# Side-chain replacements in a minibinder for a Nitrospirota deaminase

The target is a CMP/dCMP-type deaminase domain-containing protein from Nitrospirota: MTDADFMRLAIQAAWQGLEKGEMPFGASIVRRGQVVAVAHNSAKANLDTTSHAEVQAIREASRQVKALELTGATLYATCEPCPMCFTACLWAKLGRIVYACRIEDAAQSGIWQIPISSGQMKQLGRSTIKLVGGVLREESLKLFESWSRGETRPGT

The starting binder has 64 residues: DLEEKVEKAIKTEEFKKMSTSARVIVEVFLEVLKSGNPEKQKEFDELLKKNGKFTIEELLKKIS

Predicted starting complex, target first:
């Protein structure tokens, strides 16, 4: 299975969240080739502004593996993590972050994000975490298009 | 046939009560079926077995 395959899980989770009225963000976490979490934004359902897809996925993964540290795991995010979510990845000791869209892509669709890139966060935090961007970016952009129109997922 | 059966299965209440991981994996499996990639179909069926504890075939038997 490839990074694209695991990103499709994150994108599909984002569609499920959007269908429920949540913001269009999804994440998955993979460790040793096994999916240990799939999550979407749940801020509205939980009345919790910190319930971003990435934070939800980290919480689920830690419960699943029964550990605080997710060493060797990869997070797949439909959008470049905001500073909160990037820091959560550092606390969880993730080895790698793969993302589809950038923070700028979300902003162009009307979703404001703190304008601090994951690259800047990595550099300033002196992290060794690996960053890979642009995986399935065009597929993830469809989430923002649908959200901005108030629509559910268009047919593929 | 298989694609149609999976499309029907994902609309059922039984499916909607499954875990987020299982539902997402099955929905991605449907996209793989539509693309006609048999090696990826096998990979996602194995992923479903590991994470949802069932195969697509087992899902269809349970829901049908």

The site spans a target helix carrying D5, L9, Q12, A13 and Q16, a strand running through Q34, V35, V38 and H40, and the terminal M1. The binder meets it with its third and fourth helices.

All structures and binding effects here are model predictions, so experiments could show something different. Each variant is compared with the parent sequence, the best design up to that point.

## S21→T

Binder S21, in helix 3, rests against target V38. What does an extra methyl group do?

Prediction: The variant comes out ahead, and T21 enters the parent sequence. It still contacts V38, and its branched side chain may fit that nonpolar surface more closely.

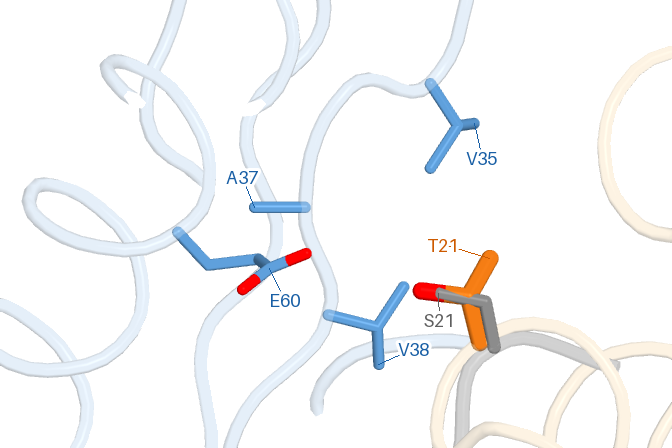
S21→T near target V35, A37 and V38, with the old side chain gray, the new one orange and target residues blue. Here and below, any dashes link polar atoms that lie close in one sampled model; only those that persist from model to model count as bonds in the text.

## E46→D/K50→N

Neither of these helix 4 residues keeps steady contact with the target. Does shortening both matter?

Prediction: The result is about level, and the parent sequence stays. Binder D46 remains out of contact, while N50 hydrogen-bonds to target Q34 for no evident net benefit.

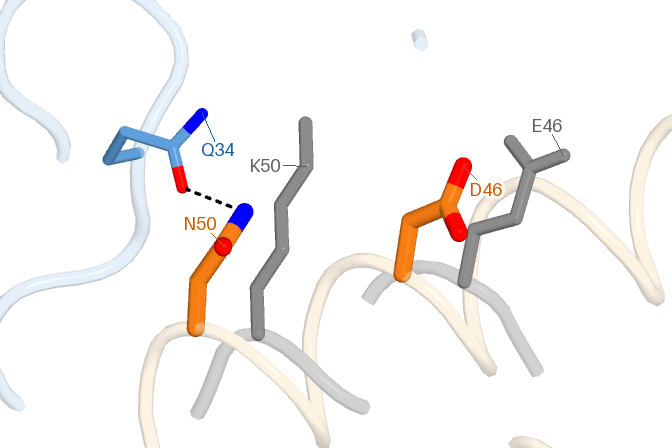
E46→D/K50→N with target Q34.

## L47→F/K50→N

Binder L47 lies against target M1 and V35, while K50 has no regular partner. How do phenylalanine and asparagine fare?

Prediction: They come out behind. F47 keeps leucine's partners and N50 makes a backbone hydrogen bond with target Q34, but binder K40 and F44 lose packing on the target helix. The bulkier ring may change how helix 4 sits.

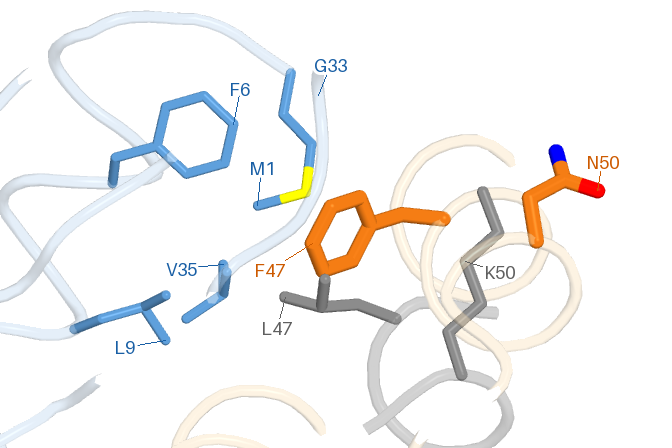
L47→F/K50→N near target M1, L9 and V35.

## N51→Y

Binder N51 hydrogen-bonds to the backbone of target V35. Can tyrosine take its place?

Prediction: This variant falls far behind, with no reliable placement on the target. A small amide suits the exposed backbone of a strand, and a large ring probably cannot reproduce that geometry.

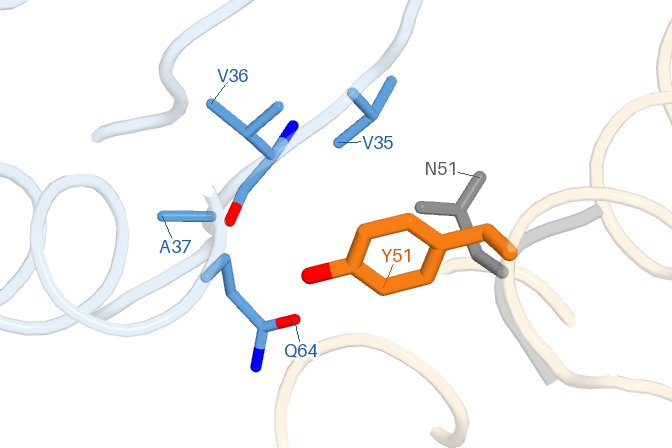
N51→Y beside target V35, V36 and A37.

## I10→M/V28→A

Binder I10, in helix 1, has no lasting target contact, whereas V28, in helix 3, meets target R8, L9 and Q12. What follows from replacing both?

Prediction: The pair ends up far behind. M10 stays off the interface, and A28 only grazes L9 and Q12. Binder E27 gains a salt bridge to target R153 but loses its hydrogen bond to Q12. Reduced packing at 28 is a plausible cause, though M10 may contribute.

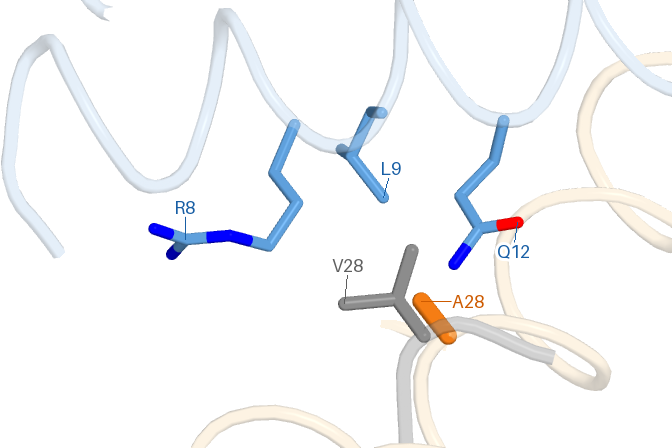
V28→A facing target R8, L9 and Q12.

## L47→F/N51→Y

Binder L47 touches target M1 and V35, and N51 bonds to the V35 backbone. How do two aromatic rings compare?

Prediction: They come out far behind, and the binder's position becomes uncertain. N51→Y does the same alone, so it may be enough to explain this result.

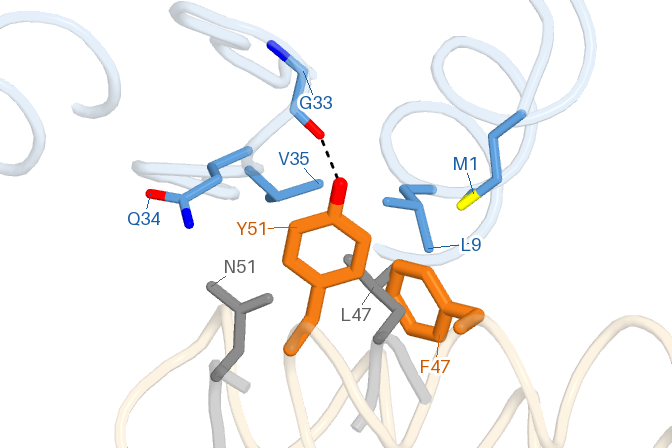
L47→F/N51→Y near target M1, Q34 and V35.

## V28→A/K50→N

Binder V28 contacts target R8, L9 and Q12, and K50 has no steady contact. What happens when alanine is paired with asparagine?

Prediction: The variant lands behind. The binder shifts, A28 just brushes L9, and N50 touches target Q34. Binder K40 also loses its salt bridge to target D5. Both alanine variants suggest that valine's bulk helps seat the binder, although neither isolates it.

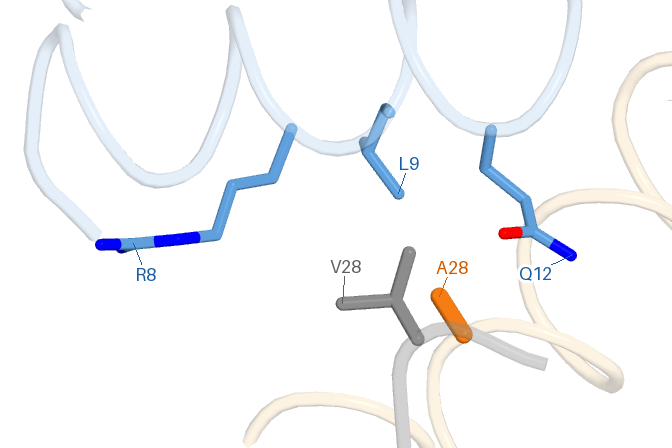
V28→A with target R8, L9 and Q12.

## V28→M/E43→D

Binder V28 sits against target R8, L9 and Q12, while E43 touches target M1 near the similarly charged D5. What if the first grows and the second shrinks?

Prediction: This combination trails far behind. M28 keeps L9 and Q12 but loses R8, and D43 leaves M1 while staying near D5. The salt bridge from binder K40 disappears too. Both replacements may disturb the fit.

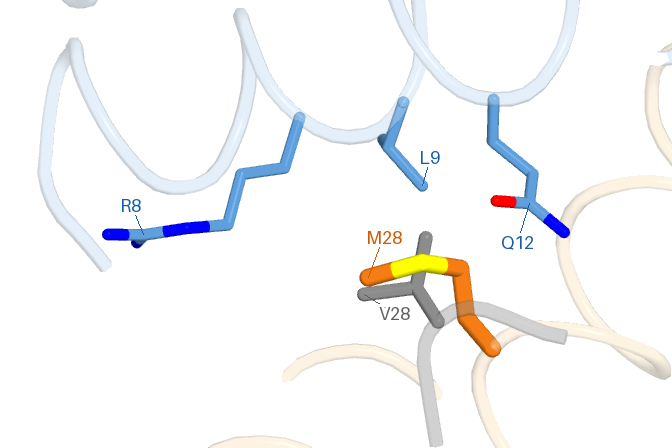
V28→M beside target R8, L9 and Q12.

## E43→M/F44→V

Binder E43 contacts target M1, and F44 covers target M1, D5 and L9. What comes of removing the charge and the ring together?

Prediction: The variant comes out far behind, without a dependable binding arrangement. Losing the ring's broad surface may outweigh any relief of repulsion near D5, but the two effects cannot be separated.

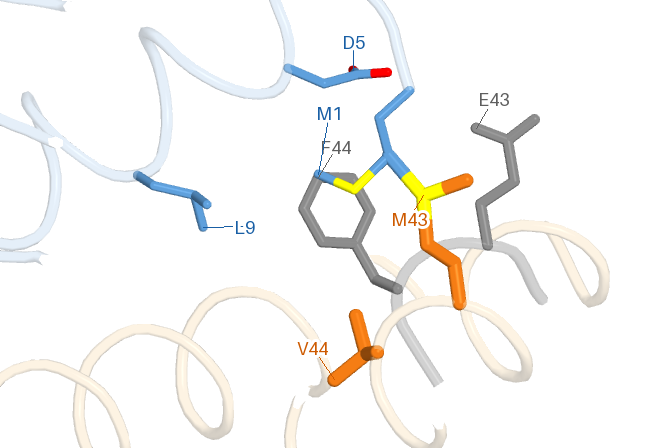
E43→M/F44→V near target M1, D5 and L9.

## L47→S

Binder L47 spans target M1 and V35. Does a small polar residue suit this spot?

Prediction: Serine puts the design far behind. It retains M1 and makes a backbone hydrogen bond with target Q34, but loses V35, and binder K40, E43 and F44 all lose packing. Together with the phenylalanine variants, this suggests a preference for a medium-sized nonpolar side chain.

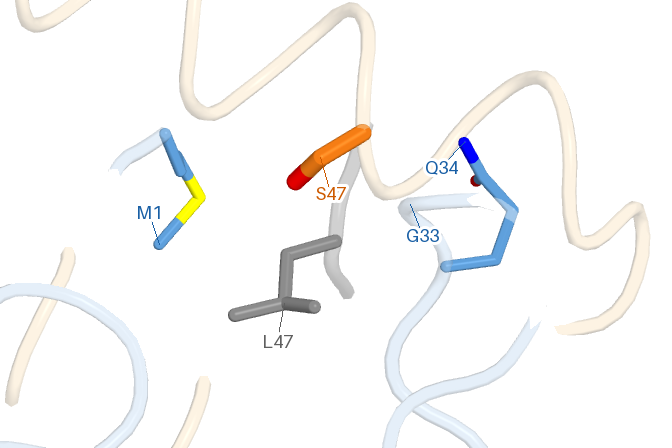
L47→S near target M1, G33 and Q34, with the old binder overlaid on the new pose.

## E43→D

Binder E43 reaches target M1 and lies close to target D5. What does shortening it do on its own?

Prediction: The shorter acid comes out behind. D43 still touches M1 and is no longer close to the charge of D5, so the contacts do not explain the setback.

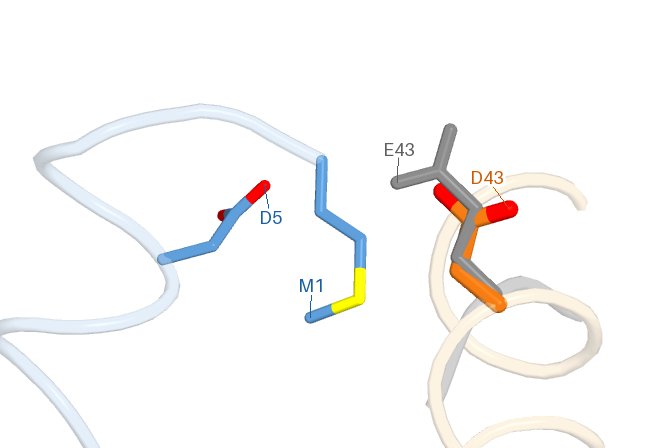
E43→D with target M1 and D5.

## R23→Y

Binder R23, in helix 3, lies near another positive charge, target K20. How does an uncharged ring fare?

Prediction: It finishes far behind. Y23 lies against target Q16, but binder K40 and F44 lose packing around target D5 and L9. The local gain may tilt the binder at the expense of helix 4.

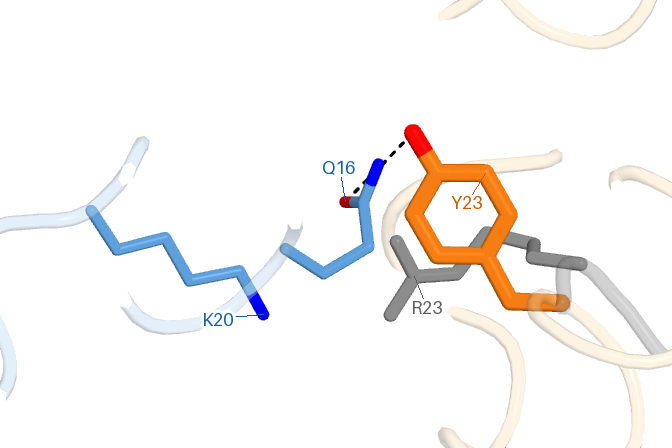
R23→Y near target Q16 and K20.

## T21→Y/V24→L

Binder T21 touches target V38, and V24 nestles among target L9, Q12, A13 and V38. What does more bulk do here?

Prediction: The variant drops far behind and cannot be placed with confidence. Crowding against the target helix and strand seems likely, though either replacement could be responsible.

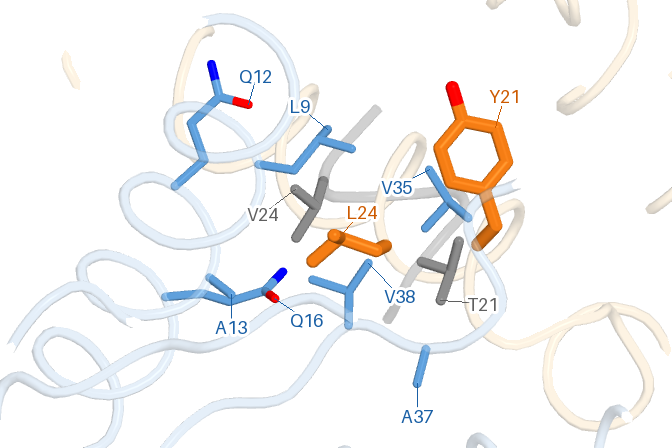
T21→Y/V24→L among target L9, Q12, A13 and V38.

## R23→L/E27→A

Binder R23 is near target K20, while E27 hydrogen-bonds to target Q12 and Q16. Can nonpolar residues serve here?

Prediction: They come out far behind, leaving the docking uncertain. Neither new side chain can hydrogen-bond, which probably makes the pair a poor match for this polar patch.

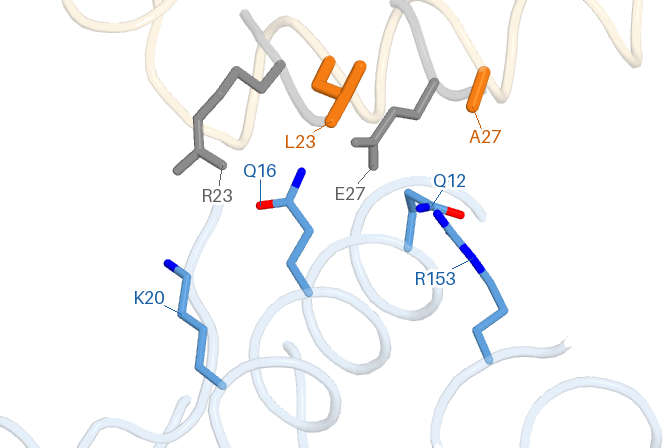
R23→L/E27→A near target Q12, Q16, K20 and R153, with the variant overlaid on the earlier design's pose.

## T20→V/V24→A

Binder T20 only skims target Q16 and V38, while V24 contacts target L9, Q12, A13 and V38. What if the first becomes nonpolar and the second smaller?

Prediction: The variant comes out far ahead and becomes the parent sequence. V20 packs against target A13, V38 and H40 and makes a backbone hydrogen bond with Q16, while A24 keeps only L9. Binder I25, E27 and E31 gain contacts with target L9, R153 and Q12 respectively, although some other contacts with Q12 and L9 disappear. A smaller residue at 24 may let helix 3 settle so that V20 reaches the nonpolar patch, but neither replacement is tested alone.

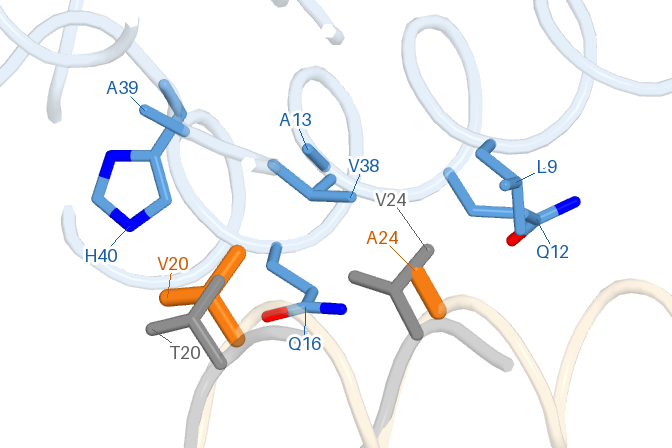
T20→V/V24→A among target L9, A13, Q16, V38 and H40.

## E27→Q

Binder E27 now touches target Q12, hydrogen-bonds to Q16 and forms a salt bridge with R153. Does its charge matter?

Prediction: The two designs are roughly even, so the parent sequence keeps E27. Q27 loses the salt bridge but preserves the Q12 contact and Q16 hydrogen bond, suggesting that the charge is dispensable.

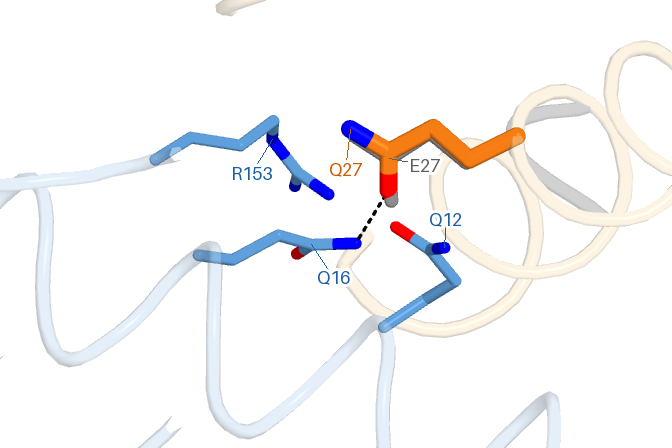
E27→Q with target Q12, Q16 and R153.

## What the target wants from a binder

The best design carries T20→V/S21→T/V24→A and comes out far ahead of the start, with a confidently predicted interface: DLEEKVEKAIKTEEFKKMSVTARAIVEVFLEVLKSGNPEKQKEFDELLKKNGKFTIEELLKKIS

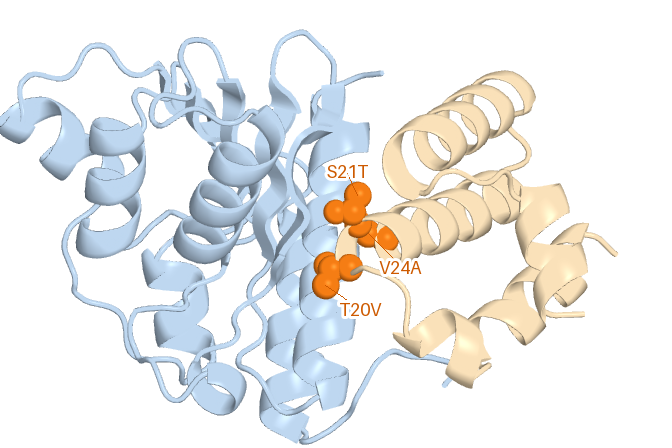
The final complex, with the target pale blue, the binder pale orange and side chains that differ from the start as orange spheres.

On binder helix 3, the predictions favor compact side chains: valine at 20 paired with alanine at 24, threonine at 21 against target V38, and valine at 28 against target R8 and L9. Along the polar edge, they favor keeping arginine at 23, which forms a salt bridge with target E19 in the final design, and accept glutamate or glutamine at 27 as a partner for target Q16.

On helix 4, they favor the original residues. K40 pairs with target D5, while E43, F44 and L47 gather around target M1. L47 also covers target V35, whose backbone bonds to binder N51.

The predictions weigh against tyrosine at 23 or 51, serine at 47 and aspartate at 43. Combined replacements also caution against resizing 28, enlarging 47 or the 21 and 24 pair, stripping the polar groups from 23 and 27, or replacing E43 and F44 together. A new local contact appears to be worth little when packing is lost elsewhere.